# Substitutions in a nanobody designed against a DUF3263 protein

The starting design was a nanobody (VHH) of 116 residues, modelled on a largely helical surface of a DUF3263 domain-containing protein from Actinomycetes. All structures and binding effects described here were predicted by computation, and none was measured in a laboratory.

Target sequence: MAELTDRDRAVLELESRGWRTAGAKEQAIRQELGISATRYYQLLGALLDRPEALAHAPVLVNRLRRVRQSRRDARQ

Starting design: QLQLVESGGGLVQAGGSMRLSCAASGTLFGIWVGWHRQAPGKQRELVAKILLSIIEYDDSVKGRFTISRDNTKNTVYLQMNSLKVEDTAVYYCAARNLFEGPLIYWGQGTQVTVSS

This is the structural model for those sequences.
Amino acid sequence: MAELTDRDRAVLELESRGWRTAGAKEQAIRQELGISATRYYQLLGALLDRPEALAHAPVLVNRLRRVRQSRRDARQ
Amino acid sequence: QLQLVESGGGLVQAGGSMRLSCAASGTLFGIWVGWHRQAPGKQRELVAKILLSIIEYDDSVKGRFTISRDNTKNTVYLQMNSLKVEDTAVYYCAARNLFEGPLIYWGQGTQVTVSS
Repeated sequence: MAELTDRDRAVLELESRGWRTAGAKEQAIRQELGISATRYYQLLGALLDRPEALAHAPVLVNRLRRVRQSRRDARQ
Repeated sequence: QLQLVESGGGLVQAGGSMRLSCAASGTLFGIWVGWHRQAPGKQRELVAKILLSIIEYDDSVKGRFTISRDNTKNTVYLQMNSLKVEDTAVYYCAARNLFEGPLIYWGQGTQVTVSS
């Protein structure tokens, strides 16, 4: 099983913080990682499907997978 | 261009403490920063690294060295306690933005000499 890169860990670390607003999170993404919100969410989405991300942050990854599945289920 | 300047090295007696500083010419936000060292006749090795709240140490320095960052001063520190003769090396600061390509910025190095 491949290990997560430092880039992967930085994305998961930032995601793990309790964000009250999307605006505050997107500002932190630009200021702390230096990337766009669009690129951040693309990287995060790819991480959610990787077993090594689940092994690294199981509570976070399982929660995010459930949110993604719930949004898919709410679409008819 | 990001430029890094190390300071704080010198001669210290075994068991002593020393703090190294790595001052950056620009912001360190979103930047991985690591301290490396190269002892005479050895390859350069990573000693400690910091990215956001992620901190990692080489096993040989755990419990003795502490890396920290002050973003208001664009400076990363390495606090070295309980120094041993085998910690004698040139210490280098390195930085890279993990999201902007492979370029690594290196400082000039600072000598740390631990005498018995």

Residues are numbered sequentially along each chain, without an antibody numbering scheme. The binder's CDR1 loop hydrogen-bonded to target Glu32 and Asp6. CDR2 lay along the target helix bearing Asp6, Arg9, Ala10 and Glu13, and reached across to target Glu32 and Leu33. In CDR3, Leu98 rested on target Asp6 and Arg7, while Phe99 met target Arg7 and a hydrophobic patch of Val11, Leu33, Ile35 and Leu43.

Each mutant was compared with the parent sequence, meaning the best design up to that point. Substitutions always refer to the binder.

## Mutant 1: Phe29Ala

Alanine replaced Phe29 in CDR1, which only grazed target Gln31 and Glu32. Computed binding went up sharply, and Ala29 was carried forward. The alanine packed against target Glu32, and binder Leu52 gained contact with target Leu14. Removing a bulky ring that made little contact probably let the loops settle more snugly.

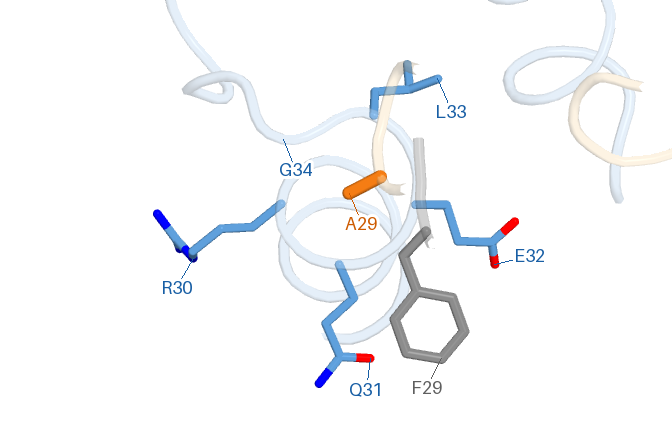
Phe29Ala near target Gln31 and Glu32, with the old side chain gray, the new one orange and target residues blue. Throughout, dashed lines are the polar contacts of just the one model drawn; the text follows the consensus of the predictions, so the two can differ.

## Mutant 2: Leu52Arg

Leu52 in CDR2, which lay against target Glu13, Leu14 and Leu33, became arginine. This mutant scored below the parent sequence and was set aside. Arg52 formed a salt bridge with target Glu32 but gave up the leucine's contacts, and binder Ala29 no longer touched that glutamate. The charge pair apparently could not repay the lost hydrophobic packing.

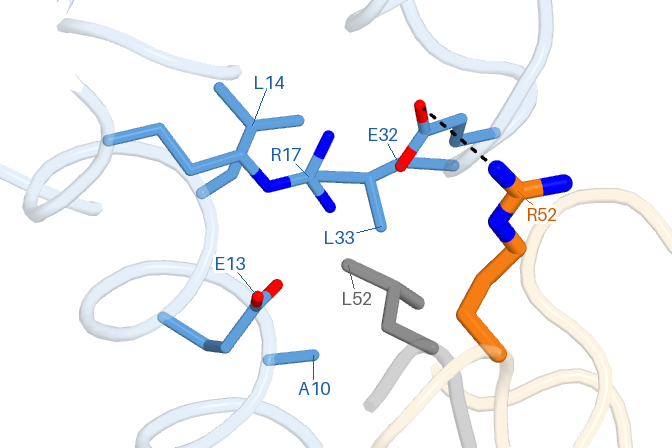
Leu52Arg with target Glu13, Leu14, Glu32 and Leu33.

## Mutant 3: Ser53Arg

Ser53 in CDR2, hydrogen-bonded to target Glu13, was changed to arginine. The substitution was predicted to be helpful and joined the parent sequence. Arg53 made a backbone hydrogen bond with target Glu13 and lay along both Glu13 and Arg17, although binder Leu52 lost its contact with the glutamate. The longer side chain's packing seems to have outweighed any repulsion from target Arg17.

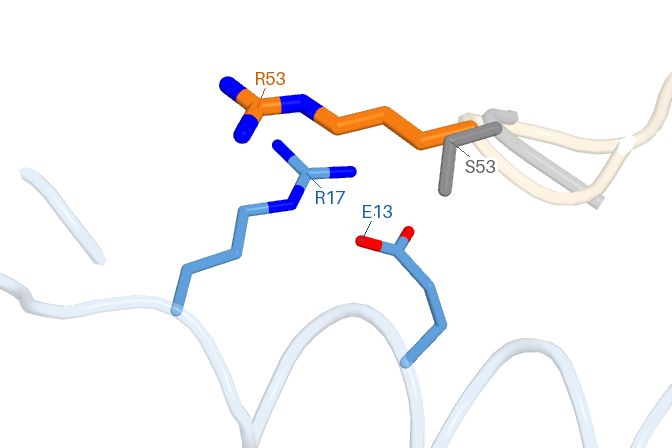
Ser53Arg beside target Glu13 and Arg17.

## Mutant 4: Ile54Asp

Aspartate took the place of Ile54, a CDR2 residue resting on target Arg9 and Glu13. Computed binding went down, so isoleucine stayed. Asp54 hardly reached target Glu13, and the salt bridge from binder Glu56 to target Arg9 disappeared. A short acid probably could not cover the aliphatic stems of these target residues, and Glu13 may have repelled it.

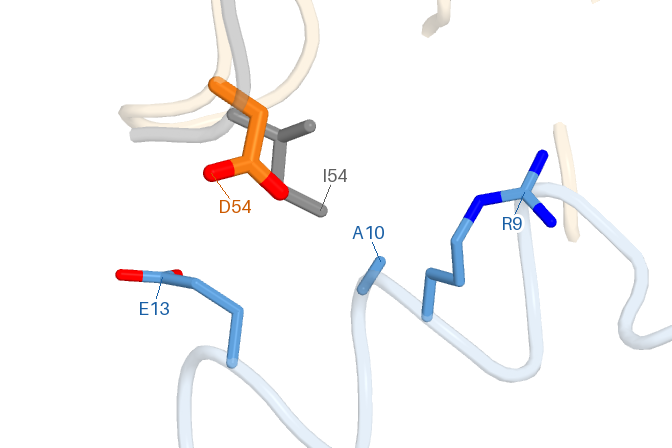
Ile54Asp with target Arg9, Ala10 and Glu13.

## Mutant 5: Trp32Lys

Trp32 in CDR1, by now only brushing target Asp6, was replaced with lysine. The mutant was expected to be a stronger binder and became the parent sequence. Lys32 packed against target Asp6 and took over the salt bridge from binder Lys49, which also ceased to sit near target Arg9. Position 32 may offer a way to pair with the acid without that like-charge penalty.

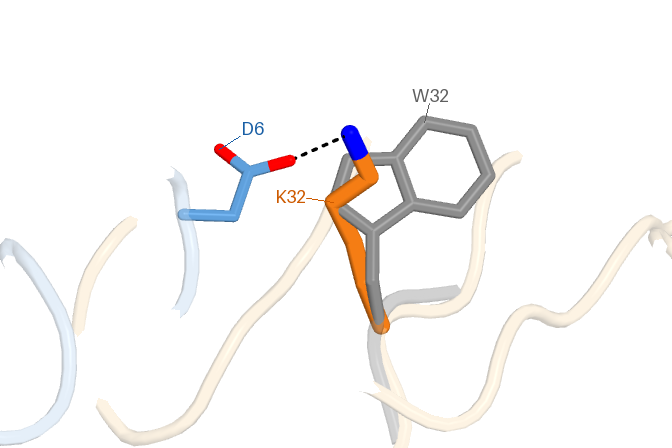
Trp32Lys next to target Asp6.

## Mutant 6: Ile54Asp

With Lys32 in place, aspartate was tried again at Ile54, which still leaned on target Arg9 and Glu13. It scored below the parent sequence and was dropped. Asp54 made no lasting target contact, and binder Leu98 lost its backbone hydrogen bond to target Arg7. The same result in both backgrounds suggests that the isoleucine's packing mattered.

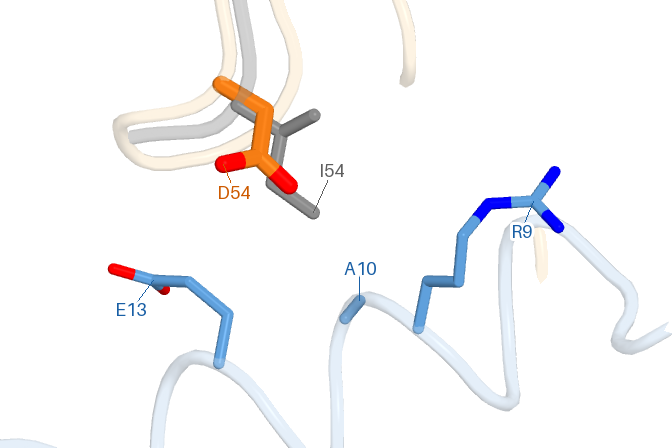
Ile54Asp alongside target Arg9, Ala10 and Glu13.

## Mutant 7: Ala29Val

Ala29, in contact with target Glu32, was enlarged to valine. Computed binding was essentially unchanged, and alanine was retained. Val29 touched target Gln31, Glu32 and Leu33, but the backbone hydrogen bond between binder Gly30 and target Leu33 was lost, as was binder Leu98's packing on target Arg7. The gains and losses may have cancelled.

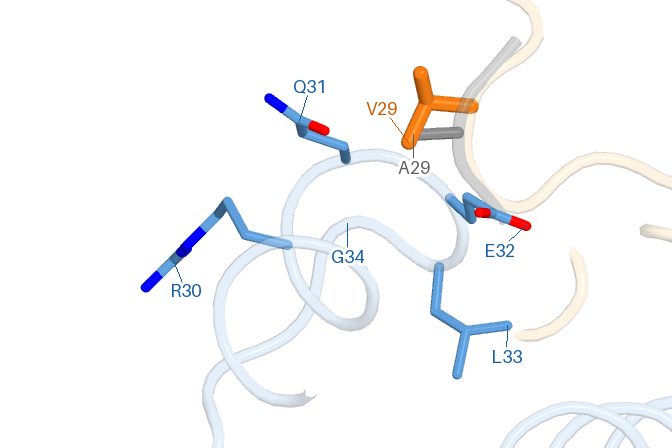
Ala29Val with the target segment from Arg30 to Gly34.

## Mutant 8: Leu52Ala

Leu52, now nestled against target Ala10, Leu14 and Leu33, was trimmed to alanine. The substitution was predicted to be harmful and was not kept. Ala52 only skimmed target Glu32 and Leu33. A methyl group was probably too short to span the hydrophobic patch, and a restored salt bridge from binder Lys49 to target Asp6 did not make up the difference.

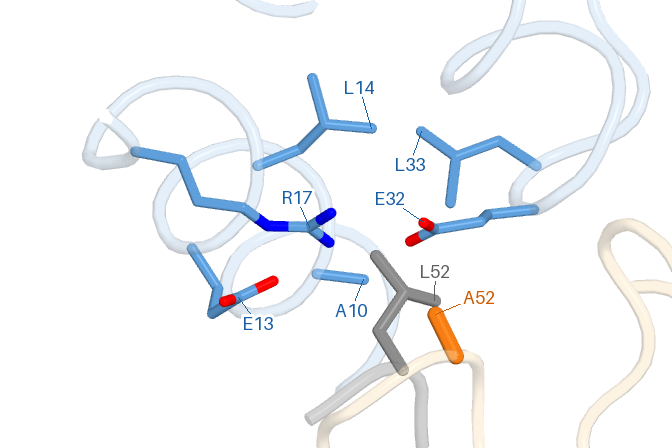
Leu52Ala with target Ala10, Leu14, Glu32 and Leu33.

## Mutant 9: Gly30Ala

Gly30 in CDR1, whose backbone hydrogen-bonded to the backbones of target Glu32 and Leu33, became alanine. The mutant scored about level with the parent sequence, which kept its glycine. Ala30 preserved the bond to target Glu32 and exchanged the other for packing on Leu33, apparently an even trade.

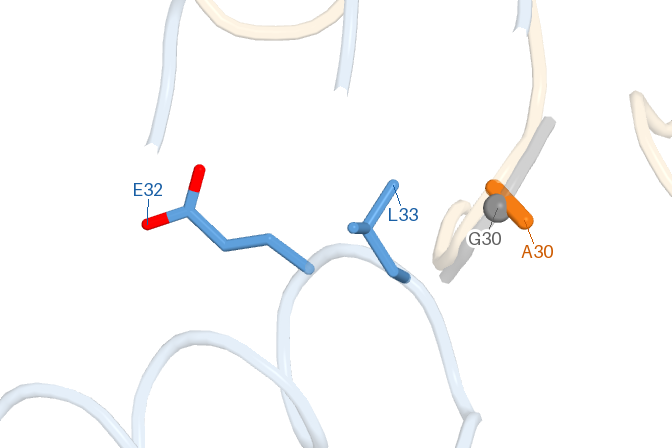
Gly30Ala beside target Glu32 and Leu33.

## Mutant 10: Leu52Tyr

Tyrosine was substituted for Leu52 at its contact with target Ala10, Leu14 and Leu33. Computed binding went down steeply, and leucine remained. Tyr52 lay against target Glu32 instead, while binder Lys32 and Leu51 lost their packing on target Asp6. The long, rigid ring likely fitted the leucine's site poorly and disturbed its neighbours.

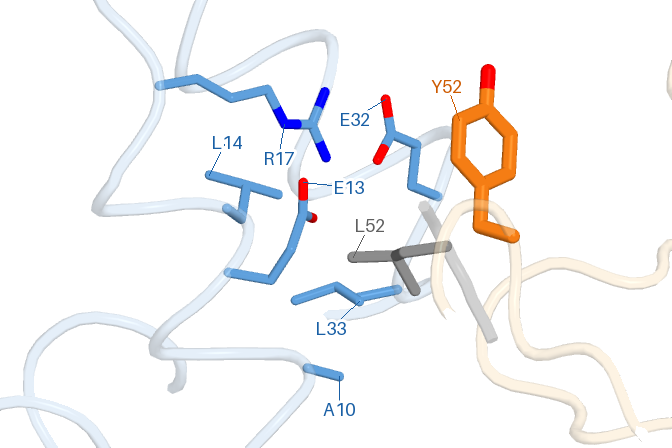
Leu52Tyr near target Ala10, Leu14, Glu32 and Leu33.

## Mutant 11: Leu52His

The same leucine, seated on target Ala10, Leu14 and Leu33, was changed to histidine. This mutant was expected to be a much weaker binder and was discarded. His52 touched target Glu32 and hydrogen-bonded to it, leaving the hydrophobic patch behind. As with arginine, a polar link to that glutamate appeared to be a poor exchange.

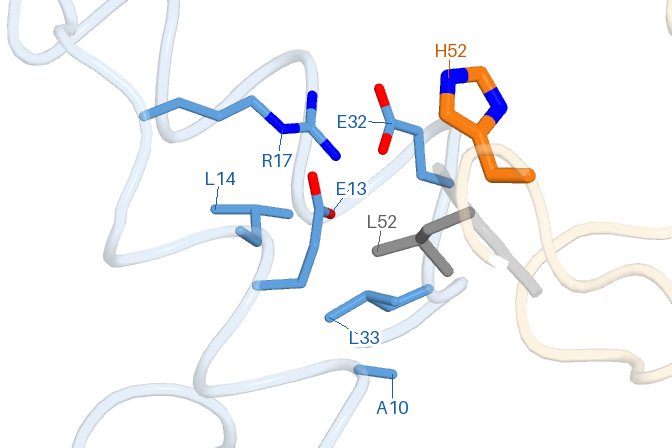
Leu52His shown with target Ala10, Leu14, Glu32 and Leu33.

## Mutant 12: Glu56Asp

Glu56 in CDR2, salt-bridged to target Arg9, was shortened to aspartate. The change was predicted to be harmless but offered no gain, so glutamate stayed. Asp56 had no persistent contact with the target. The bridge therefore seems to have contributed little, as is common when water competes for charged groups.

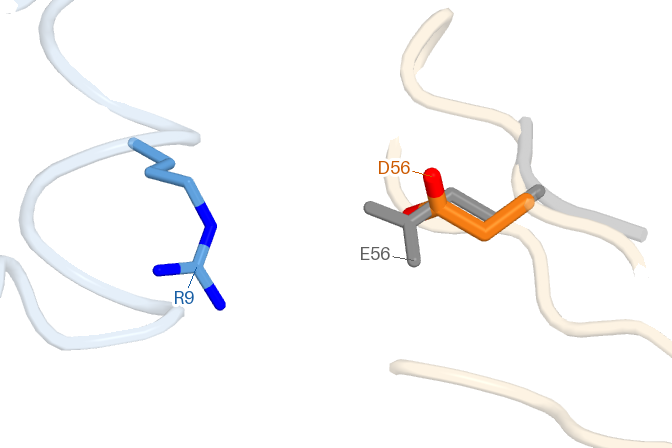
Glu56Asp and target Arg9.

## Mutant 13: Phe99Asp

Aspartate replaced Phe99 in CDR3, which covered target Arg7, Leu33, Ile35 and Leu43. Computed binding held about steady, and the parent sequence stood. Asp99 abandoned the hydrophobic contacts and formed a salt bridge with target Arg7. That pairing may have compensated, though the contacts do not fully explain why so much packing could be spared.

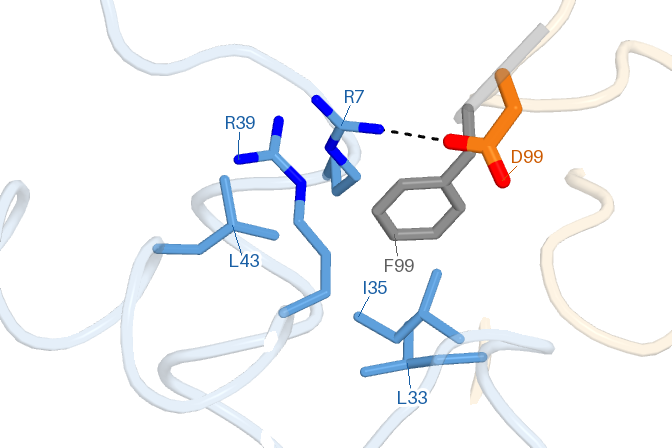
Phe99Asp with target Arg7, Leu33, Ile35, Arg39 and Leu43.

## Mutant 14: Gly30Trp

Gly30, with its backbone hydrogen bonds to target Glu32 and Leu33, was exchanged for tryptophan. The mutant scored far below the parent sequence and went no further. Trp30 found no stable contact, binder Leu51 came off target Ala10, and binder Leu52 came off target Leu14. This close backbone approach presumably had room for a methyl group but not an indole ring.

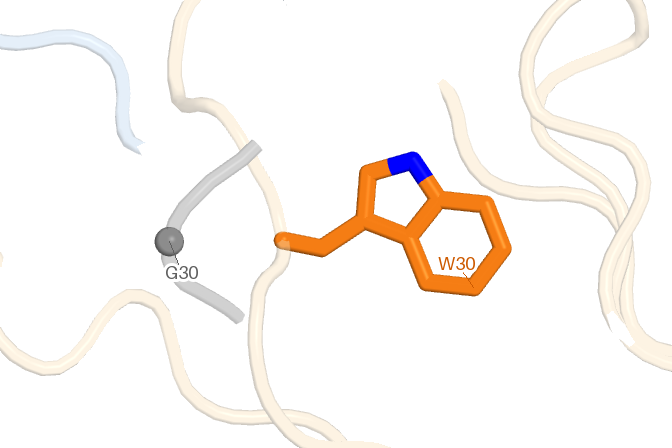
Gly30Trp with the old binder laid onto the new pose and no target residue close enough to draw.

## Mutant 15: Leu51Val

Leu51 in CDR2, lying on target Asp6 and Ala10, became valine. Predicted binding was much the same, and leucine was kept. Val51 made only glancing contact with target Ala10. Elsewhere, binder Lys49 regained its salt bridge to target Asp6, and binder Phe99 added packing on target Val11 and a backbone hydrogen bond to target Arg39, perhaps offsetting the loss.

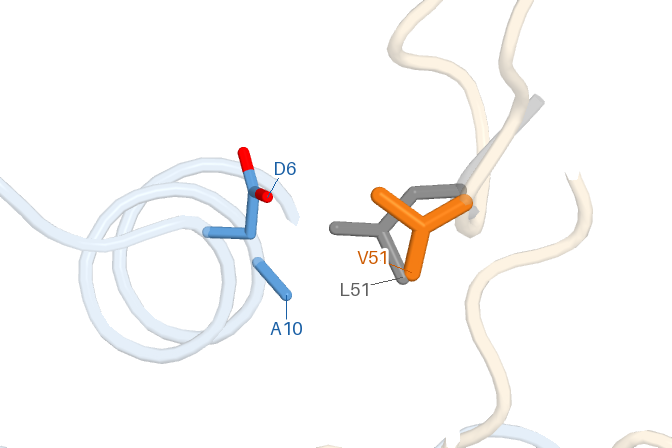
Leu51Val beside target Asp6 and Ala10.

## Mutant 16: Leu98Trp

Tryptophan replaced Leu98 in CDR3, which sat against target Asp6 and Arg7 and made a backbone hydrogen bond to the latter. The substitution was predicted to be very harmful and was rejected. Trp98 retained contact only with target Asp6. Its fused rings may have been too bulky to lie against Arg7 as well.

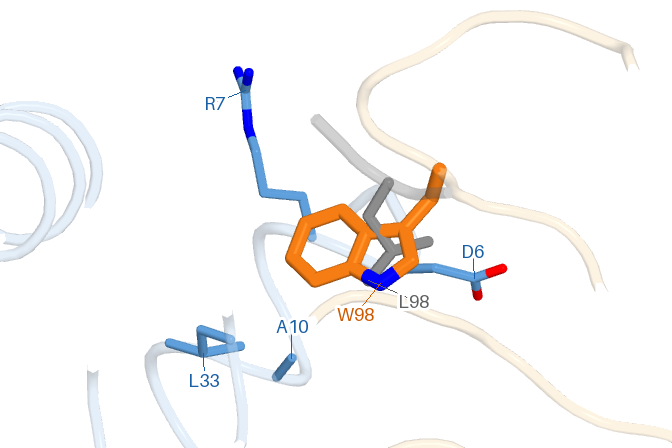
Leu98Trp with target Asp6, Arg7, Ala10 and Leu33.

## Mutant 17: Leu98Tyr

Leu98, on target Asp6 and Arg7, was next changed to tyrosine. This mutant scored on a par with the parent sequence and was not adopted. Tyr98 lost the backbone hydrogen bond but packed against target Asp6, Arg7 and Ala10. Set beside tryptophan, this suggests that a ring was acceptable provided it still fitted against Arg7.

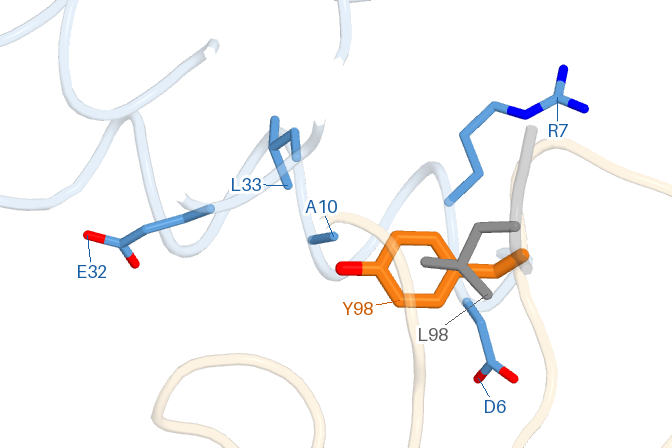
Leu98Tyr near target Asp6, Arg7 and Ala10.

## Mutant 18: Ala29Gln

Glutamine was introduced at Ala29, which touched target Glu32. The mutant was expected to bind about as well as the parent sequence, so alanine remained. Gln29 hydrogen-bonded to the backbone of target Arg30 and Gln31 and rested on target Gln31 and Gly34. The cost of ordering and desolvating a flexible polar side chain may have absorbed the benefit.

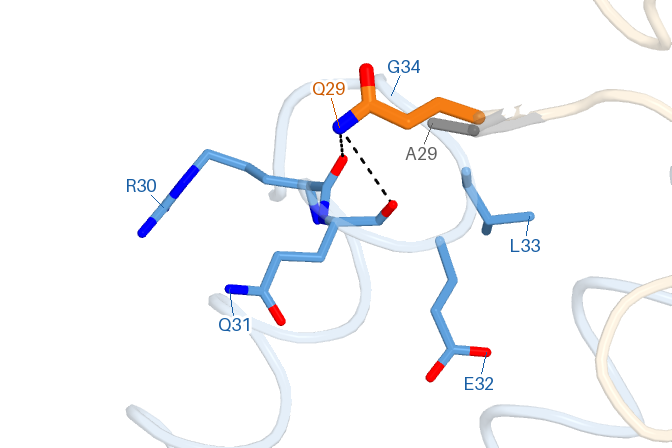
Ala29Gln with target Arg30, Gln31, Glu32 and Gly34.

## Mutant 19: Leu52Gly

Glycine replaced Leu52, removing the side chain that met target Ala10, Leu14 and Leu33. Computed binding went down by a wide margin, and the parent sequence was retained. Gly52 held no steady contact with the target. The loss was larger than with alanine, plausibly because the patch was left bare and the loop became more flexible.

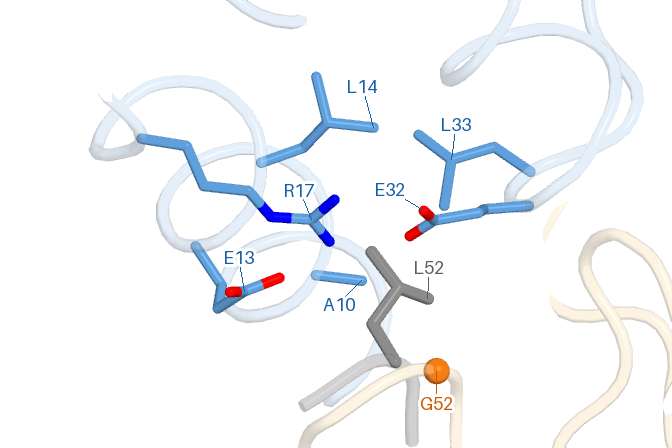
Leu52Gly with target Ala10, Leu14 and Leu33.

## The design with Phe29Ala, Trp32Lys and Ser53Arg

The best design overall carried Phe29Ala, Trp32Lys and Ser53Arg. Its computed binding was far above that of the starting design, and its interface was predicted with confidence.

Final design: QLQLVESGGGLVQAGGSMRLSCAASGTLAGIKVGWHRQAPGKQRELVAKILLRIIEYDDSVKGRFTISRDNTKNTVYLQMNSLKVEDTAVYYCAARNLFEGPLIYWGQGTQVTVSS

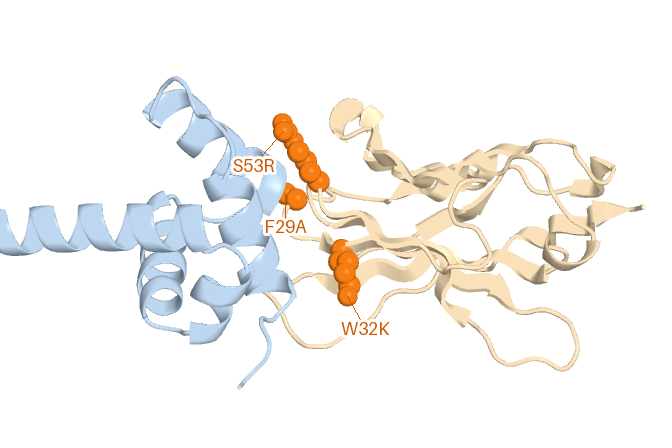
The whole final complex, with the target pale blue, the binder pale orange and the side chains of binder Ala29, Lys32 and Arg53 as orange spheres.

## What this target wants from a binder

The predictions favored an aliphatic anchor in CDR2, with Leu52 on target Ala10, Leu14 and Leu33, and Ile54 across target Arg9 and Glu13. Around it, they favored lysine at binder position 32 to pair with target Asp6, and arginine at 53 to lie along target Glu13 and Arg17. Where CDR1 approached the target backbone, alanine, valine or glutamine suited position 29, and glycine or alanine suited 30. In CDR3, leucine or tyrosine at 98 covered target Asp6 and Arg7. Binder positions 51, 56 and 99 each tolerated the one alternative tried.

The predictions argued against phenylalanine at binder position 29, tryptophan at 30, 32 or 98, and aspartate at 54. Most consistently, they disfavored giving up Leu52: every smaller, aromatic or charged replacement tried lowered computed binding, even when it gained a hydrogen bond or salt bridge to target Glu32.